Side-chain swaps in a minibinder for a DinB-like protein

Our starting design is a helical minibinder of 86 residues, and its target is a DinB-like domain-containing protein from Planctomycetota.

Target sequence: MQASVTASRSKSRRPGDDELSLDYHRELVSRVPGQCVLQAMDDQLHWVCELAGSLSAEQIDKVHKPYTWTIRQVVEHCVDAERIGGDRMLRIAAGDQGNQPAWDENAYAAARFGLGNMRELISELGFCRQANTTLLRRINPRAWDNVGTVDGNRISVRGMAWVTAGHLLHHLEIIEQRCDVHVSRGPQMI

Starting binder: MRNSTFSFLVMRAIKGLRTPEELFEKVVRGYDPREFLRFMERYARALAKQGSPKARRDLRRLRRALRFFKRALRRWLRRRGGRGRR

Folding the sequences together gives this model.
Amino acid sequence: MQASVTASRSKSRRPGDDELSLDYHRELVSRVPGQCVLQAMDDQLHWVCELAGSLSAEQIDKVHKPYTWTIRQVVEHCVDAERIGGDRMLRIAAGDQGNQPAWDENAYAAARFGLGNMRELISELGFCRQANTTLLRRINPRAWDNVGTVDGNRISVRGMAWVTAGHLLHHLEIIEQRCDVHVSRGPQMI
Amino acid sequence: MRNSTFSFLVMRAIKGLRTPEELFEKVVRGYDPREFLRFMERYARALAKQGSPKARRDLRRLRRALRFFKRALRRWLRRRGGRGRR
């Protein structure tokens, strides 16, 4: 009952300052509401559906100054970031001490030229997010505290999960601003 | 939890990101369709209780999907040789 909920919130709690080494990551994390990253990650998929359902085909393929990507390309990027974040979470949780590389997001985006159909991209994002939350729920609770190295920067599994949630939220907020739409920021209906 | 997975399926259908046909096919390939039907019914009750204009719009869409899902489930159960009248 209470003990089960408390234990879950304890491991998925907000990261301490020593779990992140970049101010950019701290800024992303600071925007994520709530005290449990697993709940935040689940809630964000609902926010994605609300946002995607509010956009027209014209908005999806428009480039809004001063940005250089279409909304479709931003969503493709979010899928990439979710996959890479999940791989980082897995490796750090496993105790892998190797330096995990950065990735050139512009090169990755350029290689695809908006090939994804938006409905399929949203589905893919959901699969990746749910694979990540499933992983996080089944790892050793102590593994949440494991620290690894990404592009020379130290980060815990917990830190990486919160950064991954912050990254998606960052892009959802920018899409809202670009498209002049607003979606409700609430928990799942049930 | 599995509720999050089911919620994501419902939300995509409600928001036009998946047709009722696509929803049914996805559910029967990966889940228990009777369990999902019960989830859709709970979701509909939650929307009805909320009552806002947005919730009422979403509820209309969900009820349409529910009607389709129930018909599709009856046909699917008949093909498997079950007793569809229980």

The binder's first helix lies across the target helices bearing Cys49 and Ser123, and the loop after it reaches the target's Arg119. The third helix meets a target loop at Met189 and Ile190, while the fourth approaches the target's Glu50. Every structure and outcome here comes from computational prediction of the interface, with nothing measured.

What does M11R do, given that the binder's Met11 rests against the target's His46, Cys49 and Glu50? The modelled interaction gets weaker, and the mutant finds no reliable placement. A long, charged side chain probably fits poorly here, even with a glutamate nearby.

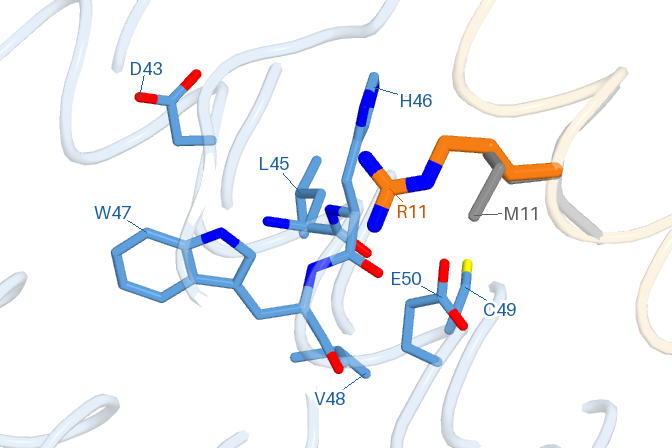
M11R overlaid on the earlier pose near the target's His46, Cys49 and Glu50, with the old side chain gray, the new one orange and target residues blue. These views use one predicted model apiece and draw its polar contacts as dashes; some don't hold up in repeat predictions, and the text doesn't count them.

How about F39L, where the binder's Phe39 leans on the target's Ile190? This weakens the modelled interaction and leaves the docking uncertain. Leucine is also hydrophobic, but may lack the ring's reach.

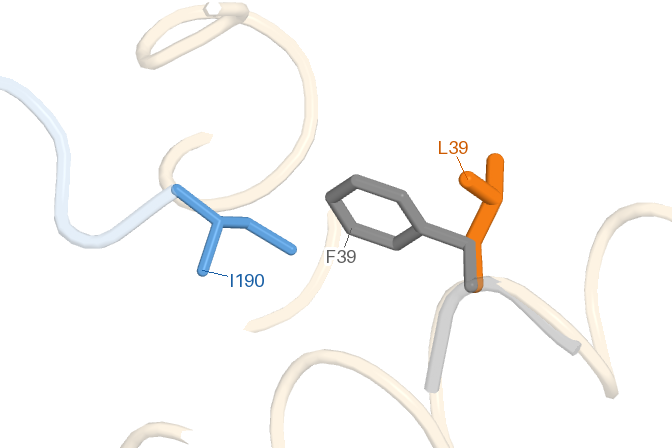
F39L overlaid on the earlier pose beside the target's Ile190.

What happens with S4G, when the binder's Ser4 touches and hydrogen-bonds to the target's Asp42? The predicted interaction is about the same. Glycine only grazes the target's Gln130 and Gln188, and the binder's Leu17 loses a backbone hydrogen bond to the target's Arg119. The bond to Asp42 seems dispensable.

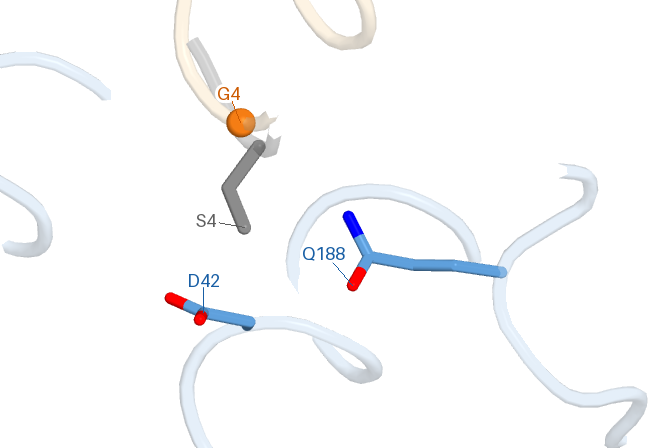
S4G with the target's Asp42 and Gln188.

And L17Y/R18D? The binder's Leu17 sits against the target's Cys49 and Ala52 and bonds to Arg119 through its backbone, while its Arg18 hydrogen-bonds to the target's Ser123. The modelled interaction gets weaker, with no dependable pose. Tyrosine may crowd the leucine's niche, but either swap could be responsible.

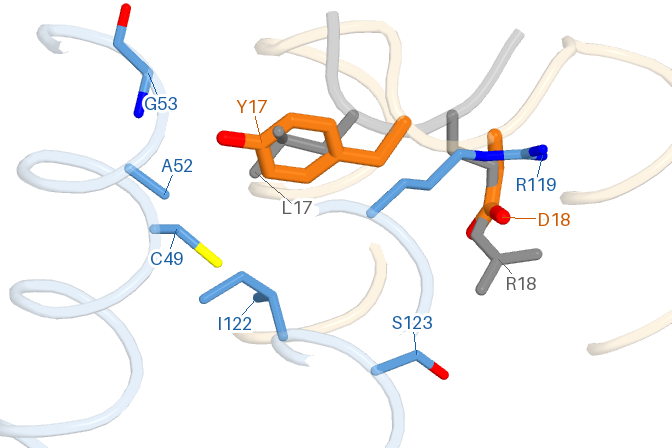
L17Y/R18D among the target's Cys49, Ala52, Arg119 and Ser123.

What of K15H, where the binder's Lys15 touches the target's Cys49 and forms a salt bridge with Glu50? The modelled interaction gets stronger, and this mutant becomes the current lead. Histidine lies against both residues, while the binder's Met11 loses touch with Glu50. A flat ring apparently offers more here than the salt bridge does.

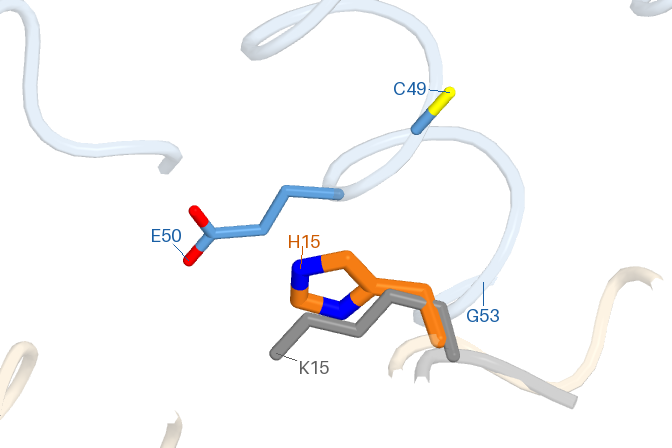
K15H beside the target's Cys49, Glu50 and Gly53.

How does L47I fare, given that the binder's Leu47 has no consistent target contact in the current lead? The predicted interaction hardly moves, and we keep leucine. Isoleucine just brushes the target's Met189, probably too lightly to matter.

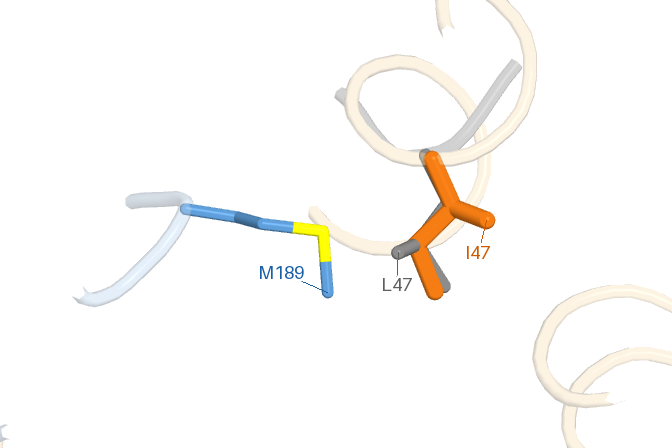
L47I near the target's Met189.

What follows from H15N/K54S? The binder's His15 covers the target's Cys49 and Glu50, and its Lys54 makes a salt bridge to Glu50 and touches Ser184. The modelled interaction becomes much weaker, and no convincing pose emerges. Removing both a ring and a positive charge may leave Glu50 poorly partnered, though we cannot divide the blame.

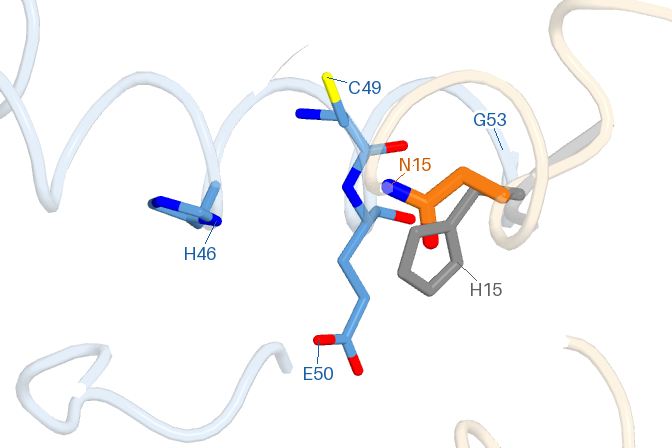
H15N overlaid on the earlier pose by the target's His46, Cys49 and Glu50.

What would you expect of M1F/F8Y? The binder's Met1 skims the target's Thr134, whereas its Phe8 nestles among the target's Leu45, Cys49, Ile122, Ser123 and Gly126. The modelled interaction weakens sharply, and the placement is uncertain. Tyrosine's hydroxyl may be unwelcome in that largely nonpolar pocket, but the other swap could contribute.

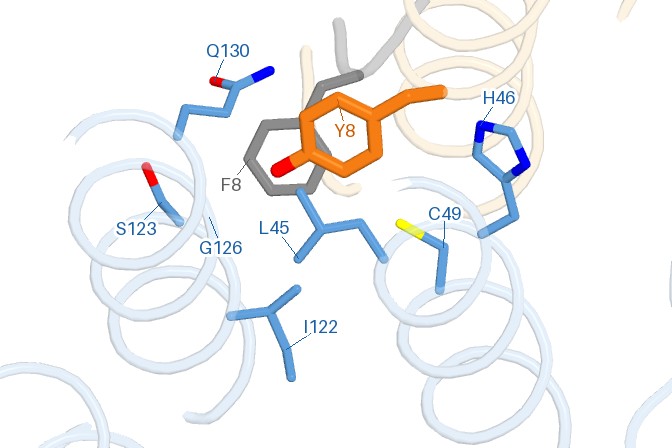
F8Y among the target's Leu45, Cys49, Ile122 and Gly126.

Where does M11S/K26F take us? The binder's Met11 now touches the target's His46 and Cys49, and its Lys26 makes no regular contact. We get a stronger modelled interaction, and both swaps enter the current lead. Serine hydrogen-bonds to His46 and still touches Cys49, while Phe26 stays off the interface. A small polar group plausibly fits where arginine does not, although serine's share is not isolated.

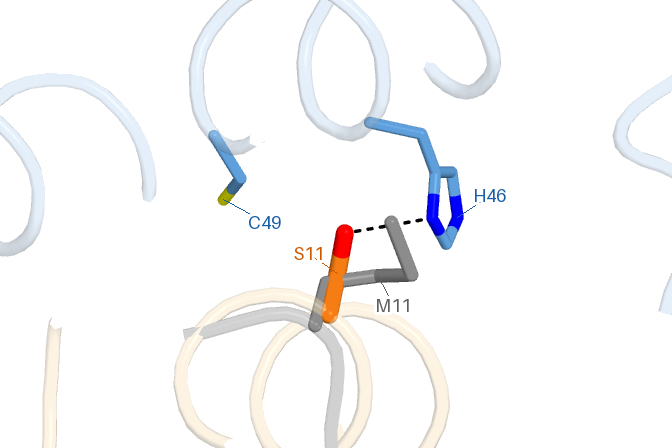
M11S with the target's His46 and Cys49.

What about K70R, when the binder's Lys70 has no lasting contact with the target? The predicted interaction is essentially unchanged, so lysine stays. Arginine keeps the charge and likewise finds no partner. A hydrogen bond appears between the binder's Ser7 and the target's His46, without evident benefit.

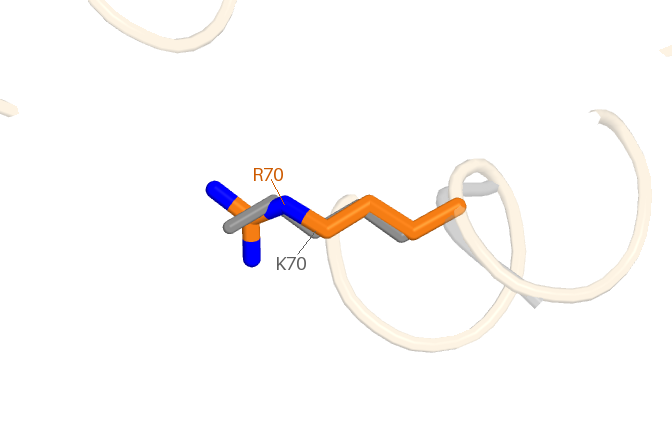
K70R, with no target residue near enough to draw.

What does F8D do to the binder ring seated among the target's Leu45, Cys49, Ile122, Ser123 and Gly126? The modelled interaction is far weaker, with no trustworthy pose. This lone swap shows that the position matters, probably because aspartate gives up hydrophobic surface and puts a charge against nonpolar neighbours.

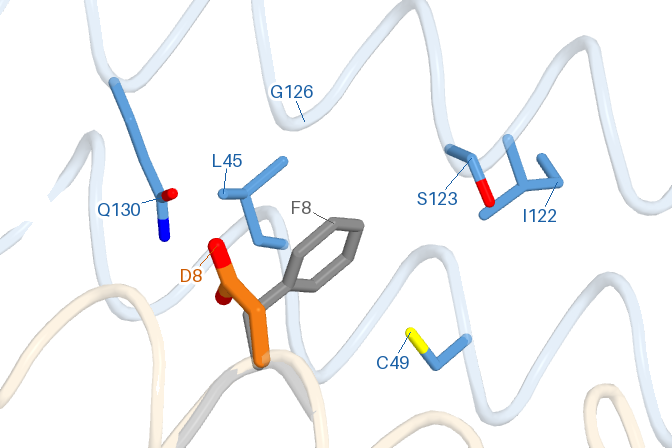
F8D overlaid on the earlier pose among the target's Leu45, Cys49, Ile122 and Gly126.

And F8Y/A46K, with the binder's Phe8 in that pocket and its Ala46 grazing the target's Ile190? The modelled interaction gets much weaker. Tyrosine touches the target's Leu45, Cys49 and Gly126 and hydrogen-bonds to the Ile122 backbone, while lysine meets Met189. However, the binder's Ser7 and Tyr43 lose their hold on Ile190, and its Arg18 loses Ser123. Accommodating either new side chain may disturb the wider fit.

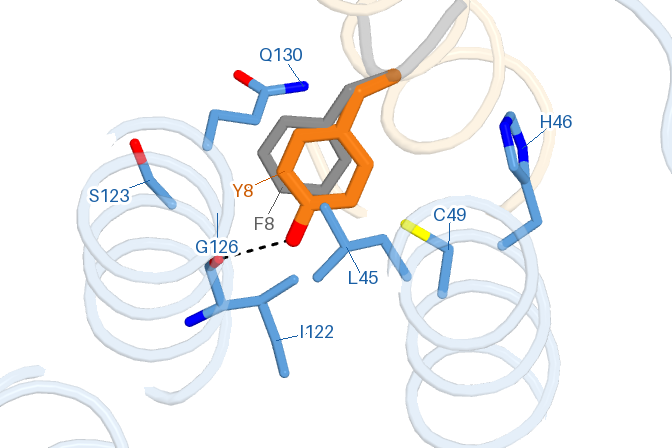
F8Y with the target's Leu45, Cys49, Ile122 and Gly126.

How does R18M turn out? The binder's Arg18 hydrogen-bonds to the target's Ser123 and sits near its similarly charged Arg119. The modelled interaction gets stronger, and Met18 joins the current lead. Methionine only brushes Arg119, so relief of repulsion probably outweighs the lost hydrogen bond.

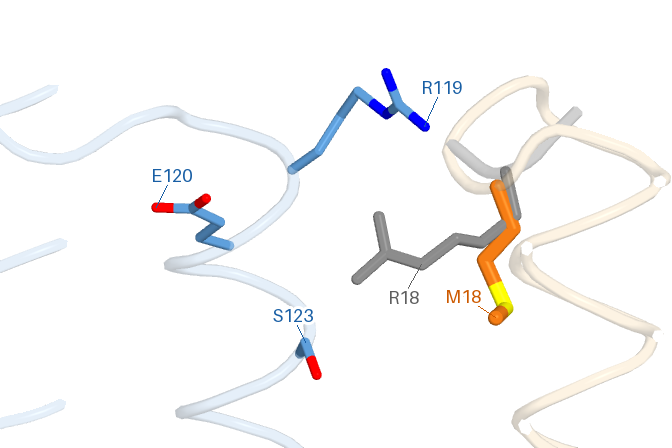
R18M near the target's Arg119, Glu120 and Ser123.

What comes of T5D/Y43L, where the binder's Thr5 skims the target's Gln130 and its Tyr43 rests on Ile190? The predicted interaction stays about level, and neither swap is kept. Both replacements retain those contacts. The binder's Ser7 trades a hydrogen bond to Ile190 for packing, and its Val10 reaches that residue as Phe39 leaves it, so gains may offset losses.

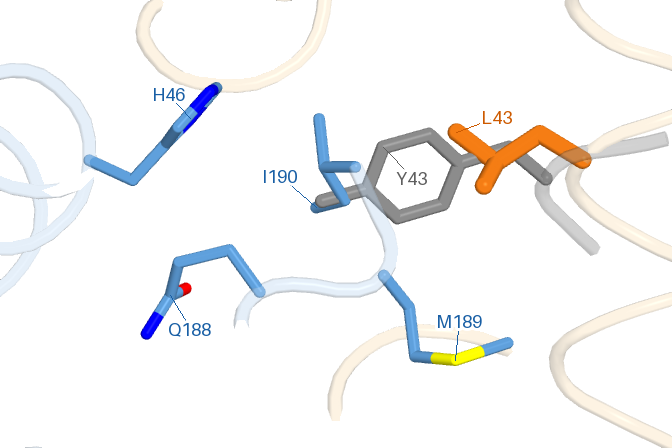
Y43L by the target's Gln188, Met189 and Ile190.

What about R12Q/A46M? The binder's Arg12 hydrogen-bonds to the target's Ser123, and its Ala46 now touches Met189. A weaker modelled interaction results. Glutamine merely grazes the target's Cys49 and Ser123, while methionine contacts Met189 and Ile190. The binder's Tyr43 gains the target's His46, but its Ser7 loses the bond to Ile190 and its Gln50 leaves Met189. Lost hydrogen bonds may outweigh the added packing, with neither swap singled out.

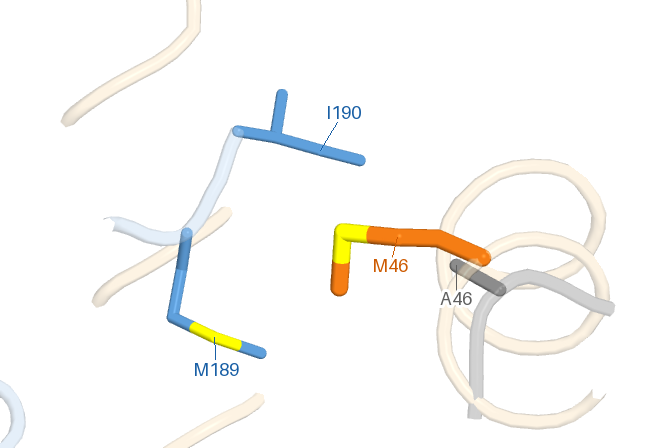
A46M with the target's Met189 and Ile190.

How does F8Y/M18N behave, with the binder's Phe8 against the target's Leu45, Cys49, Ile122 and Gly126, and its Met18 brushing Arg119? The modelled interaction gets weaker, and the binder shifts. Tyrosine now touches the target's Leu45, His46 and Cys49, while asparagine still grazes Arg119. The binder's Ser4, Ser7 and Ser11 lose hydrogen bonds, though Ser4 finds new ones to the target's Gln39 and Asp43. All the Tyr8 mutants fare worse, which implicates the hydroxyl, although each carries another swap.

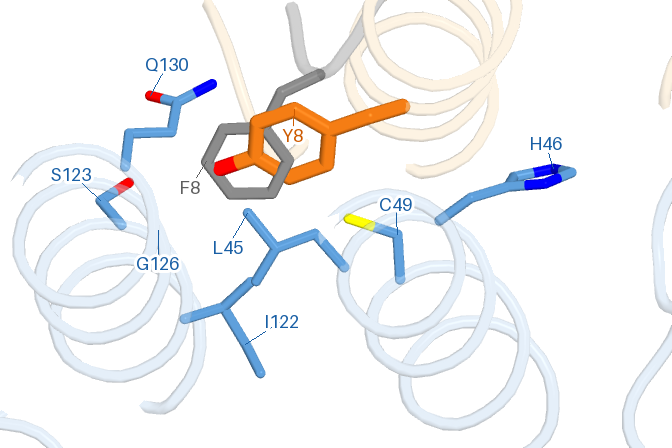
F8Y beside the target's Leu45, His46, Cys49 and Ile122.

What happens with R2Y/H15F? The binder's Arg2 has no settled contact, and its His15 lies on the target's Cys49 and Glu50. The modelled interaction gets stronger, so both swaps are carried forward. Tyr2 remains unengaged, while phenylalanine also reaches the target's His46. The binder's Ser7 and Ser11 gain hydrogen bonds to the target's Gln188, and Ser7 releases Ile190. Broader ring packing is a likely contributor, though the swaps are not separated.

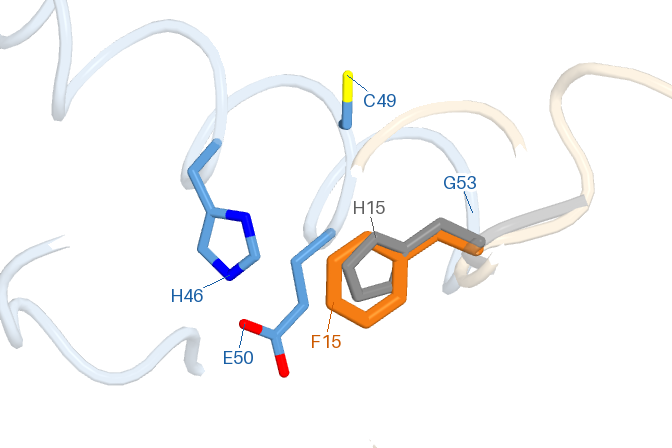
H15F against the target's His46, Cys49 and Glu50.

That mutant is the best overall, carrying R2Y/M11S/K15F/R18M/K26F. Its interface is confidently predicted, and its modelled interaction is far stronger than the starting design's.

Final binder: MYNSTFSFLVSRAIFGLMTPEELFEFVVRGYDPREFLRFMERYARALAKQGSPKARRDLRRLRRALRFFKRALRRWLRRRGGRGRR

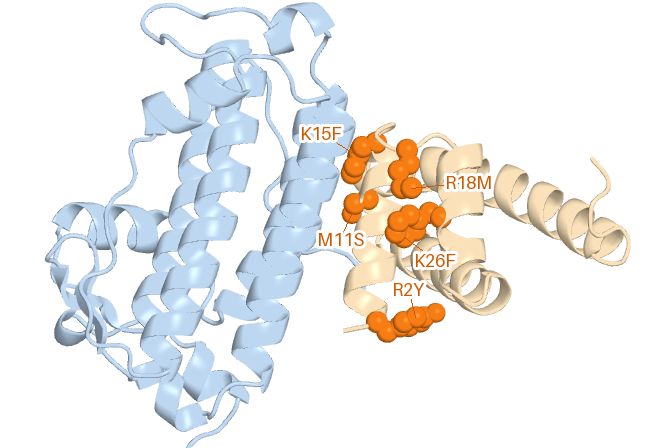
The final complex, with the target pale blue, the binder pale orange and the side chains that differ from the start as orange spheres.

So what does this target want? The predictions favor phenylalanine at binder position 8, in the pocket between the target's Leu45, Cys49, Ile122 and Gly126. They favor a ring at binder position 15 over the target's Cys49 and Glu50, and a neutral residue such as methionine at 18 beside the target's Arg119. Less certainly, they favor a small hydrogen-bonding residue at 11, facing the target's His46.

The predictions also favor keeping the binder's Phe39 by the target's Ile190 and, on evidence from paired swaps, its Arg12, Leu17, Ala46 and Lys54. Binder positions 4, 5, 43, 47 and 70 tolerate the swaps tried. They argue against aspartate and probably tyrosine at 8, arginine at 11, leucine at 39 and a positive charge at 18.